User: The target is human Sushi domain-containing protein 2 (SUSD2), and the binder is an antibody Fv.

Target sequence: RLASAFGDPHFVTFDGTNFTFNGRGEYVLLEAALTDLRVQARAQPGTMSNGTETRGTGLTAVAVQEGNSDVVEVRLANRTGGLEVLLNQEVLSFTEQSWMDLKGMFLSVAAGDRVSIMLASGAGLEVSVQGPFLSVSVLLPEKFLTHTHGLLGTLNNDPTDDFTLHSGRVLPPGTSPQELFLFGANWTVHNASSL

Starting Fv: VH: QVTLVESGGGVVQPGRSLRLSCAFSGFSLSTLGYEVGWIRQAPGKGLEWVAEIMYHDEKRYNPALKSRFTISRDNSKNTLYLQMNSLRAEDTAVYFCARDRYHDSSGWAFDIWGQGTTVTVSS VL: DIQMTQSPSFLSASVGDRVSITCKASQGISSYVAWYQQKPGKAPKLLIYDASTLQSGVPDRFSGSGSGTDFTLTISSLQPEDFATYYCQQLHSYPLTFGQGTKLEIK

In silico complex, binder last:
């Protein structure tokens, strides 16, 4: 099952719910206790080619860890264009080969602007560049059914509970813009939980 | 109904300071996702964006003004402020406070404005 | 800074006329444009946001169009209460700049 986040930033949950949340900070995209899978993303304003700051935000980094795996972060490079991949906070080089077999995950890089990550559970992430921001796709095998939380929603074939808060409270369908922002902000990563 | 009321304008000499206030009714400044700010208009001139403050206290300024102007708020008093230092004749204007509508997929705009308070800088 | 250039600066028209005001951005700003109406001694009033979306309570004779760099506000059948100054504003990048304004007067 597929979910994605892209643009400013627009989210499509595993069950197909669409929403936009223009947050600033770090957020939980996905947590799944089944395999201790955690995916976090950073949202921040972009910088235009002329140096001006966009008012809107988008994703600029994503980090993943599953169980005792290595921690991988994919982020926009400091210079314009391209992606950096960090292994446990240290930048990796793909000049000699376009893939790496890491603890609990396999990485591959295509054309310097797309990173694919396969986790031991069979979960996968694809990260690519989209303008001043990242586009992120997450693919989960069927065993994750009923086991997900976060901004990408609950994977249970029922989109009506995709806006489930950290507490377990479900925001109703037709959620107001203010309540939608509450949902997004509720999944904020705090320093102690940051990958 | 949301209303915004500016106060603190007046006639001041160049080089002096002035603090403007904007009282919000029917809307809490602590509401997530909304941004509030100041826009000014010199006599007979167009609108000029001055500054805004975000719900999490990040601030953005017109680069021409940021060395002299400071935006702030007091959520307990539901009041937005603009501290204006080292005032110059060109700062003579009506100062409006305004609320930026909540951004979703429909975009931003200043949907609610106060009536403005007049600042005159002259000797 | 992104400059917003309005045309014309001044427009004289009769009740019932169709009028258009254009606004050109110095660089691409997608659809992040708002249009405002301001009458003398009053605060601006929001008409259009997101380039083409009509604000609640605004008559449907007002419409907006455009994307990227070129934007247009159109009044399809001018009414006596529409004589005012109109401003565009970009909200894409800081600072959030306005056009210089278009004064619409009765002929």
């Amino acid at each position: 099952r597929l979910a994605s986040a892209f643009g400013d930033p627009h989210f499509v949950t595993f069950d197909g719910t669409n929403f936009t949340f223009n947050g600033r900070g770090e957020y939980v995209l996905l947590e799944a206790a089944l395999t201790d899978l955690r995916v976090q993303a950073r949202a921040q304003p972009g910088t235009m080619s002329n140096g001006t700051e966009t008012r809107g935000t988008g994703l600029t980094a994503v980090a993943v860890q599953e169980g005792n795996s290595d921690v991988v972060e994919v982020r926009l490079a400091n210079r314009t264009g391209g992606l950096e991949v960090l292994l446990n906070q240290e930048v990796l080089s793909f000049t000699e080969q376009s893939w790496m077999d890491l603890k609990g995950m396999f990485l591959s890089v295509a054309a310097g602007d797309r990173v694919s990550i396969m986790l031991a559970s069979g979960a996968g992430l694809e990260v690519s560049v989209q303008g001043p921001f990242l586009s992120v796709s997450v693919l989960l095998p069927e065993k994750f059914l009923t086991h997900t939380h976060g901004l990408l929603g609950t994977l249970n074939n029922d989109p009506t509970d995709d806006f489930t808060l950290h507490s377990g409270r479900v925001l109703p369908p037709g959620t107001s813009p203010q309540e939608l922002f509450l949902f997004g902000a509720n999944w904020t990563v705090h320093n102690a939980s940051s990958l | 109904q949301v209303t915004l009321v500016e106060s603190g304008g007046g006639v001041v000499q160049p080089g002096r300071s002035l603090r403007l206030s904007c009282a919000f009714s029917g809307f809490s400044l602590s509401t997530l996702g909304y941004e509030v700010g100041w826009i000014r208009q010199a006599p007979g001139k167009g609108l000029e964006w001055v500054a805004e403050i975000m719900y999490h206290d990040e601030k953005r300024y017109n680069p021409a003004l940021k060395s002299r102007f400071t935006i702030s708020r007091d959520n307990s008093k539901n009041t937005l402020y603009l501290q204006m230092n080292s005032l110059r004749a060109e700062d003579t204007a009506v100062y409006f406070c305004a609320r930026d509508r909540y951004h979703d997929s429909s975009g931003w705009a200043f949907d609610i404005w106060g009536q403005g308070t007049t600042v005159t800088v002259s000797s | 800074d992104i400059q917003m250039t309005q045309s014309p600066s001044f427009l004289s028209a009769s009740v019932g006329d169709r009028v258009s005001i254009t606004c050109k951005a110095s660089q691409g700003i997608s659809s992040y444009v708002a249009w405002y109406q301001q009458k003398p001694g009053k605060a601006p009033k929001l008409l259009i946001y997101d380039a083409s979306t009509l604000q609640s309570g605004v008559p449907d004779r007002f419409s907006g169009s455009g994307s990227g760099t070129d934007f247009t506000l159109t009044i399809s059948s001018l009414q006596p209460e529409d004589f005012a100054t109109y401003y565009c504003q970009q909200l894409h990048s800081y600072p959030l700049t306005f056009g210089q304004g278009t004064k619409l007067e009765i002929k």

What site does the antibody cover?

Expert: It covers loops carrying the charged residues R24, E53 and R55, and a helix presenting P177, Q178, F181 and L182. Target residues have no prefix, while H: and L: mark the antibody's heavy and light chains, each numbered sequentially. All structures here are computed, and every verdict on binding comes from a predicted interface score, not a measurement.

User: What does H:H56E do in CDR-H2?

Expert: It ties with the starting design by the score. The histidine only grazes R24, whereas glutamate rests against it and hydrogen bonds to its backbone. Meanwhile R24 gains a salt bridge with H:E35 and loses one with H:E58, so gains and losses may cancel. The start remains the parent sequence, on which the next variant is built.

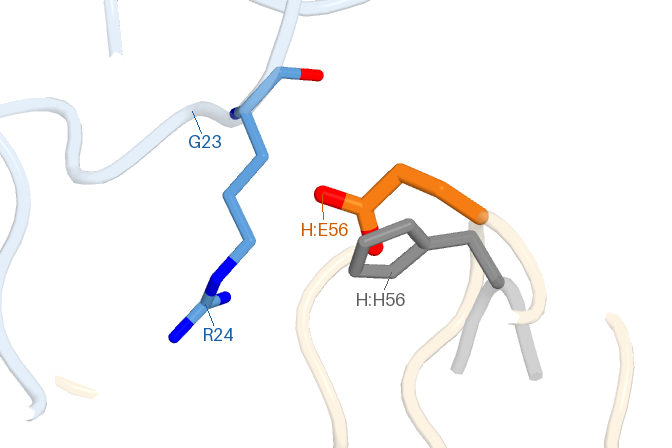
H:H56E beside G23 and R24, with the old side chain gray, the new one orange and target residues blue. Here and below, any dashes link polar atoms that lie close in one sampled model; a bond that most other predictions lack is treated as absent in the text.

User: And H:H56A at the same position?

Expert: Predicted binding is about the same, so the parent sequence stands. Alanine has no lasting contact with the target, which suggests that the histidine's light touch on R24 contributes little.

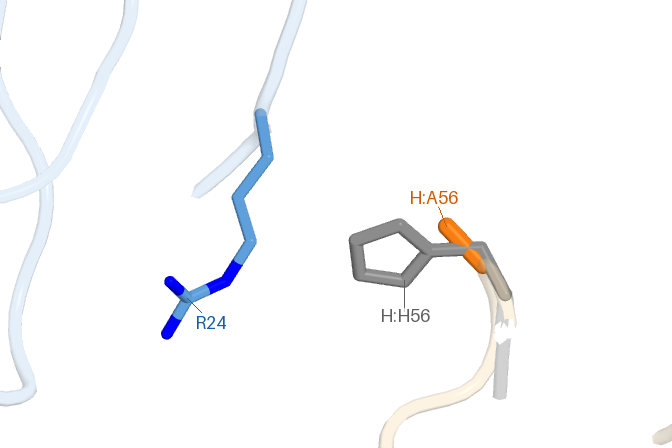
H:H56A shown with R24.

User: How does H:D104F in CDR-H3 fare?

Expert: It scores level with the parent sequence and is not kept. Aspartate just brushes T20 and P177, while phenylalanine lies against F19, T20, F21, P177, L180 and F181. That largely nonpolar patch suits an aromatic ring, but hydrogen bonds from H:Y34 to Q178 and from H:Y102 to the P177 backbone disappear, possibly offsetting the added packing.

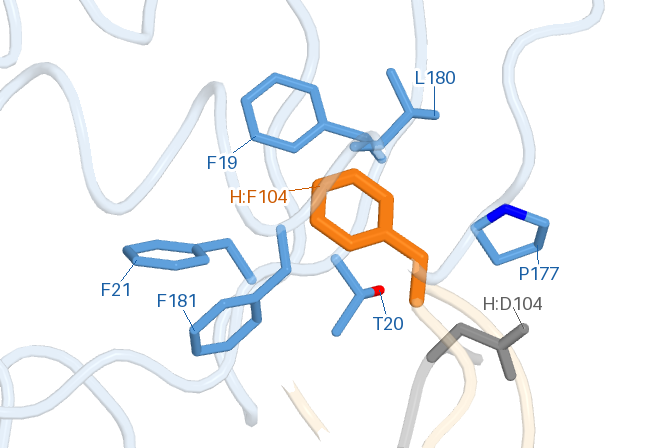
H:D104F among F19, T20, F21, P177, L180 and F181.

User: What about H:H56Q?

Expert: This variant is a better predicted binder and becomes the parent sequence. Glutamine replaces a marginal touch with a hydrogen bond to the R24 backbone, and H:D104 settles against P177. Glutamate reaches that backbone too, without benefit, so the bond alone is not the explanation. A neutral amide may fit better near the acidic H:E58, whose salt bridge with R24 survives here.

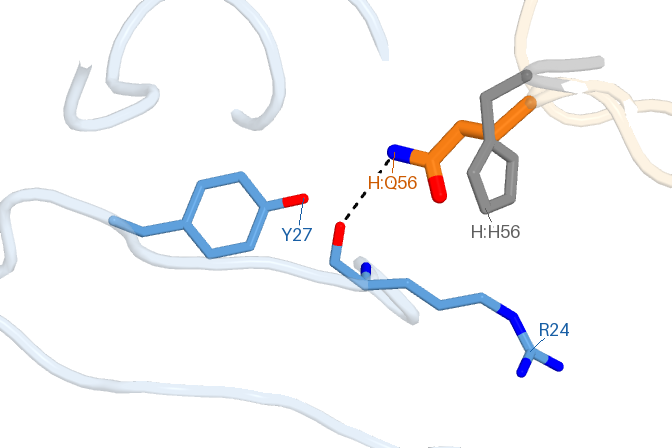
H:H56Q with R24 and Y27.

User: What comes of H:H103M+H:W108Y, both in CDR-H3?

Expert: The score hardly moves, and neither change is carried forward. H:H103 hydrogen bonds to N22 in the parent sequence, whereas methionine leans on P177 and Q178. H:W108 lies against N22, R55 and G56; the smaller tyrosine keeps the R55 contact and hydrogen bonds to N22. One change may compensate for the other, but their effects cannot be separated.

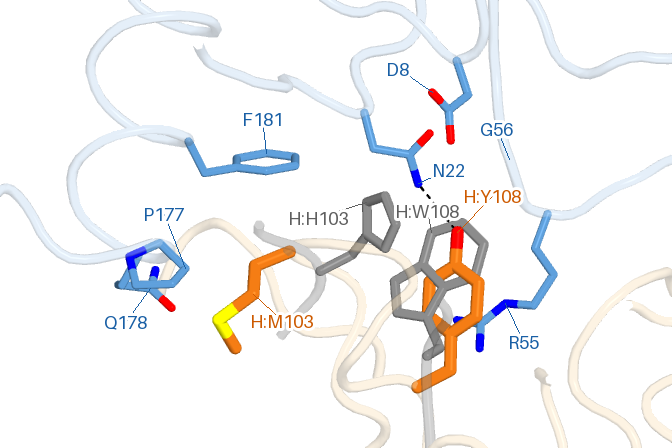
H:H103M+H:W108Y with N22, R55, G56, P177 and Q178.

User: What happens with H:Y34T in CDR-H1?

Expert: It is inferior by the score, so tyrosine stays. The ring rests on Q178, while the shorter threonine makes no stable target contact. H:D104 also leaves P177, and L:Q27 loses its hydrogen bond to N50. Despite some new contacts elsewhere, the tyrosine's reach to the helix seems to matter.

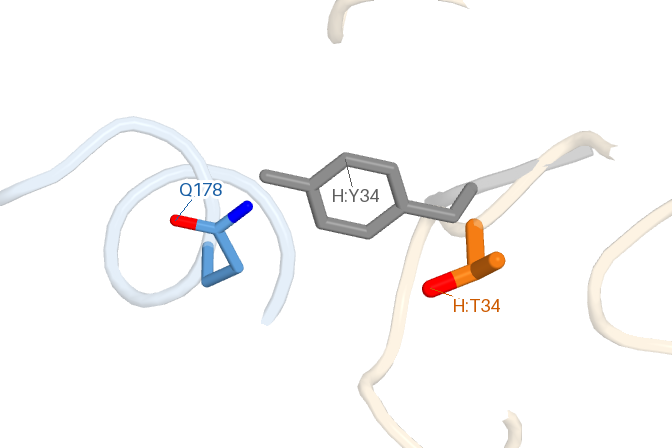
H:Y34T shown with Q178.

User: How about H:M54W+H:H103Y, in CDR-H2 and CDR-H3?

Expert: The pair is superior by the score, and both changes enter the parent sequence. Methionine contacts only R24, while tryptophan spans G23, R24 and F181. At H:103, the histidine's hydrogen bond to N22 gives way to tyrosine packing against P177, Q178 and F181. Broad aromatic faces suit arginine, proline and phenylalanine, which plausibly explains the gain, though neither change can be credited alone.

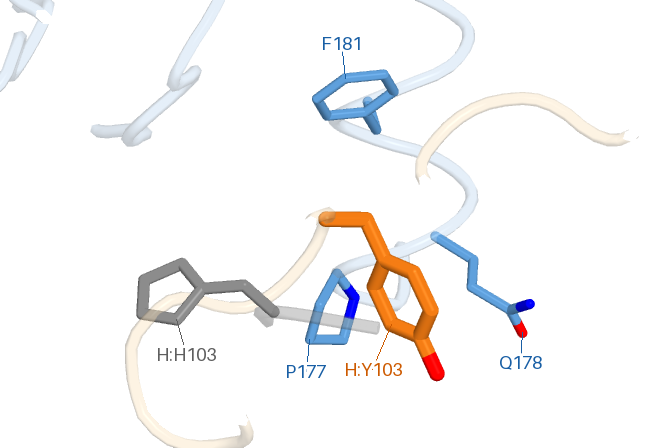
H:H103Y with P177, Q178 and F181, the previous binder overlaid on the new pose.

User: What does H:E35W do in CDR-H1?

Expert: It is a comparable predicted binder and is not adopted. Glutamate forms salt bridges with R24 and R55, and tryptophan gives them up to lie against R24. An aromatic ring can interact favorably with arginine's positive group, which may make up for the missing charge.

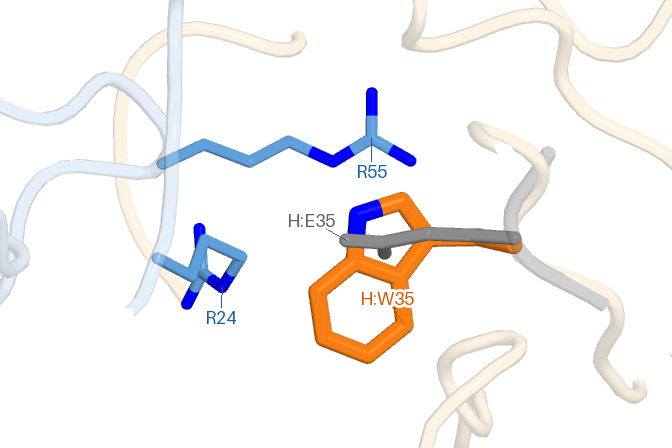
H:E35W with R24 and R55.

User: And H:Y102V in CDR-H3?

Expert: That gives a poorer predicted binder, so the parent sequence is unchanged. Tyrosine nestles among N22, R24, R55 and F181, hydrogen bonding to R24 and the R55 backbone. Valine only skims R55 and F181, and the salt bridge between H:E35 and R24 is lost too. A short, branched side chain apparently cannot link the loops and helix as a hydroxyl-bearing ring does.

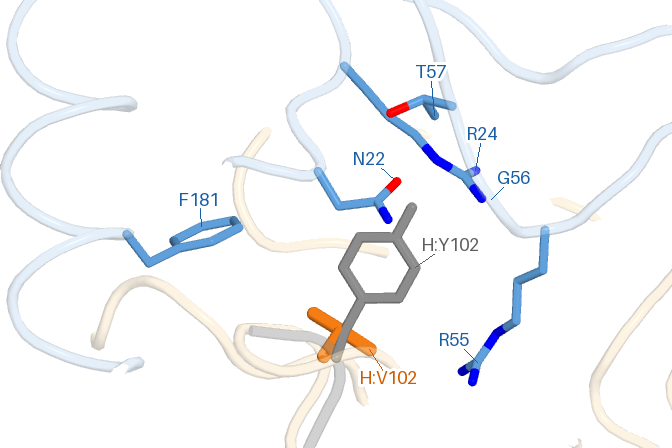
H:Y102V amid N22, R24, R55, G56, T57 and F181.

User: Where does H:E35N land?

Expert: By the score it is inferior, and it is dropped. The glutamate's salt bridges to both arginines give way to a faint contact with R55, and H:W54 comes away from R24 and F181. Since tryptophan is tolerated here, lost charge is only part of the story. Asparagine probably suffers from offering neither a charge nor a broad packing surface.

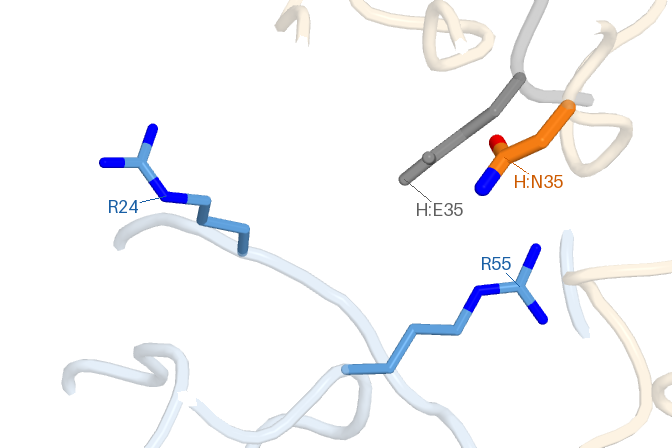
H:E35N with R24 and R55.

User: What about H:E35D?

Expert: This is a better predicted binder and takes over as the parent sequence. The shorter acid keeps the salt bridge to R24 and gives up the one to R55, which still pairs with H:E52 and H:D100. Relative to the previous parent sequence, H:Q56 gains hydrogen bonds to the R24 side chain and backbone, H:Y102 bonds to the N22 backbone, and the positive H:R60 no longer sits near R24. Aspartate may let the residues around that arginine fit better while preserving the charge pairing.

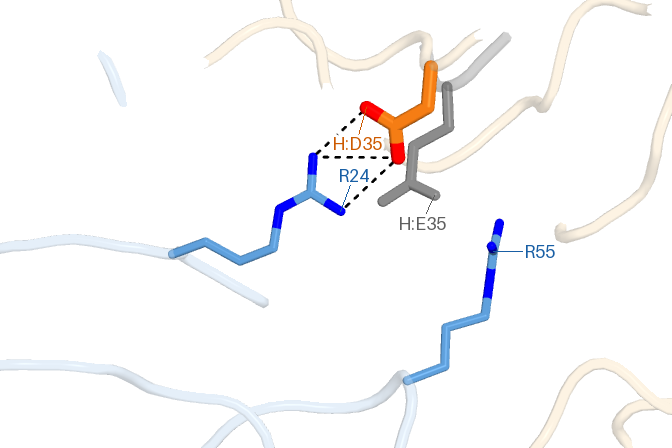
H:E35D with R24 and R55.

User: How does H:D104V compare?

Expert: It is equivalent by the score, and aspartate stays. Both side chains rest on P177, and no other contacts shift. Together with the phenylalanine result, this suggests a tolerant position.

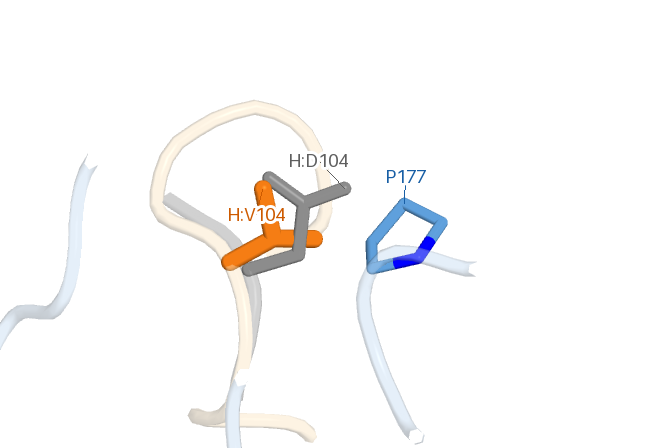
H:D104V beside P177.

User: What is the result of H:Y55L+H:Y103Q, in CDR-H2 and CDR-H3?

Expert: The variant is a poorer predicted binder and is set aside. H:Y55 leans on F181, whereas leucine finds no consistent partner. Glutamine at H:103 retains the tyrosine's contacts with Q178 and F181 but loses P177. H:Q56 also loses its bond to the R24 side chain. Reduced aromatic cover on the helix is a likely cause, though either change or both could be responsible.

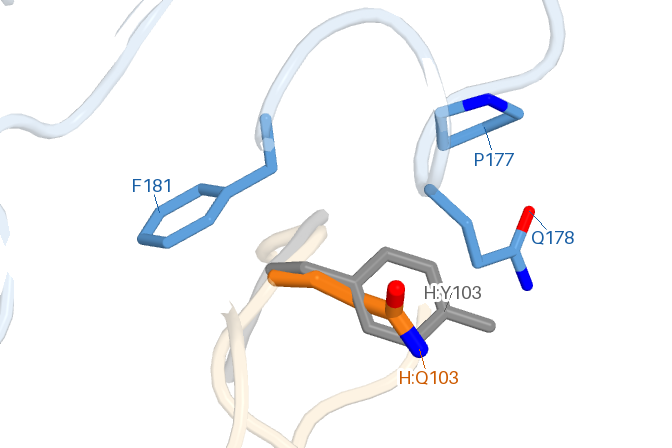
H:Y103Q with P177, Q178 and F181.

User: And L:Y94Q in CDR-L3?

Expert: Predicted binding is essentially unchanged, so tyrosine is retained. Glutamine loses the ring's packing against R55 but preserves the hydrogen bond to E53. That bond joins two backbones, which may be why the side chain matters little here.

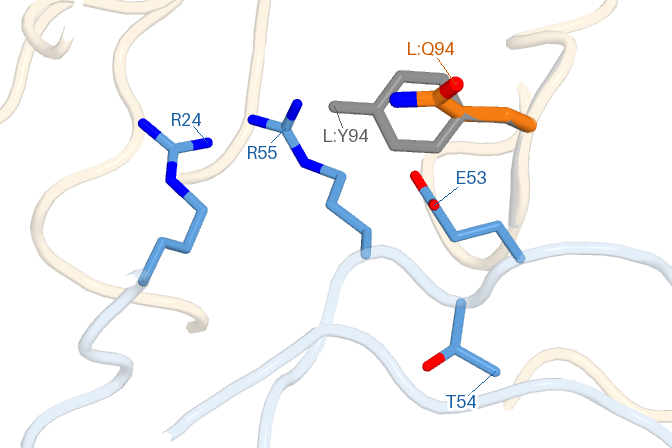
L:Y94Q with R24, E53, T54 and R55.

User: Which design ranks highest overall?

Expert: The one carrying H:E35D+H:M54W+H:H56Q+H:H103Y. It is a far better predicted binder than the start, and its interface is modelled with confidence.

Its sequence is: VH: QVTLVESGGGVVQPGRSLRLSCAFSGFSLSTLGYDVGWIRQAPGKGLEWVAEIWYQDEKRYNPALKSRFTISRDNSKNTLYLQMNSLRAEDTAVYFCARDRYYDSSGWAFDIWGQGTTVTVSS VL: DIQMTQSPSFLSASVGDRVSITCKASQGISSYVAWYQQKPGKAPKLLIYDASTLQSGVPDRFSGSGSGTDFTLTISSLQPEDFATYYCQQLHSYPLTFGQGTKLEIK

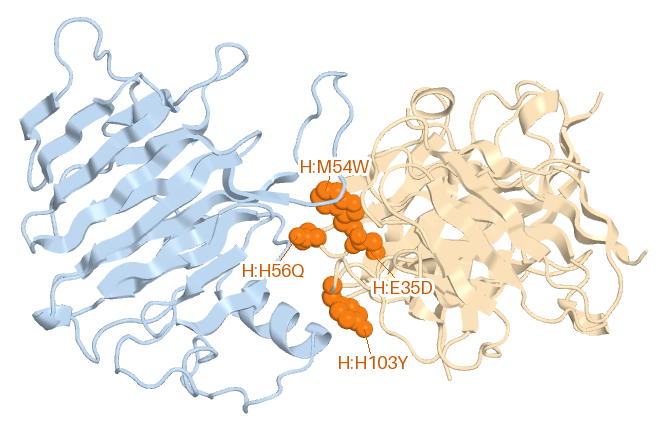
The whole final complex, with the target pale blue, the binder pale orange and side chains that differ from the start as orange spheres.

User: What does this target want from a binder?

Expert: The predictions favor acids and aromatic rings around its arginines. R24 takes a short acid at H:35, a neutral amide at H:56 and packing from H:W54. R55 pairs with H:E52 and H:D100 and lies against H:W108, while L:H92 and L:Y94 hold that loop through backbone hydrogen bonds. H:E52 and H:D100 are never varied, so their role is inferred from contacts alone.

Toward the helix, the predictions favor tyrosines: H:Y102 linking both arginines to F181, H:Y55 and H:Y103 covering the surface around F181, and tyrosine over threonine at H:34. The evidence for H:54, H:55 and H:103 comes only from paired changes.

They argue against shrinking H:Y34 or H:Y102, removing the rings at H:55 and H:103 together, or placing a small neutral amide at H:35. Extra hydrophobic surface at H:104 brings no predicted gain, even when it touches more of the target.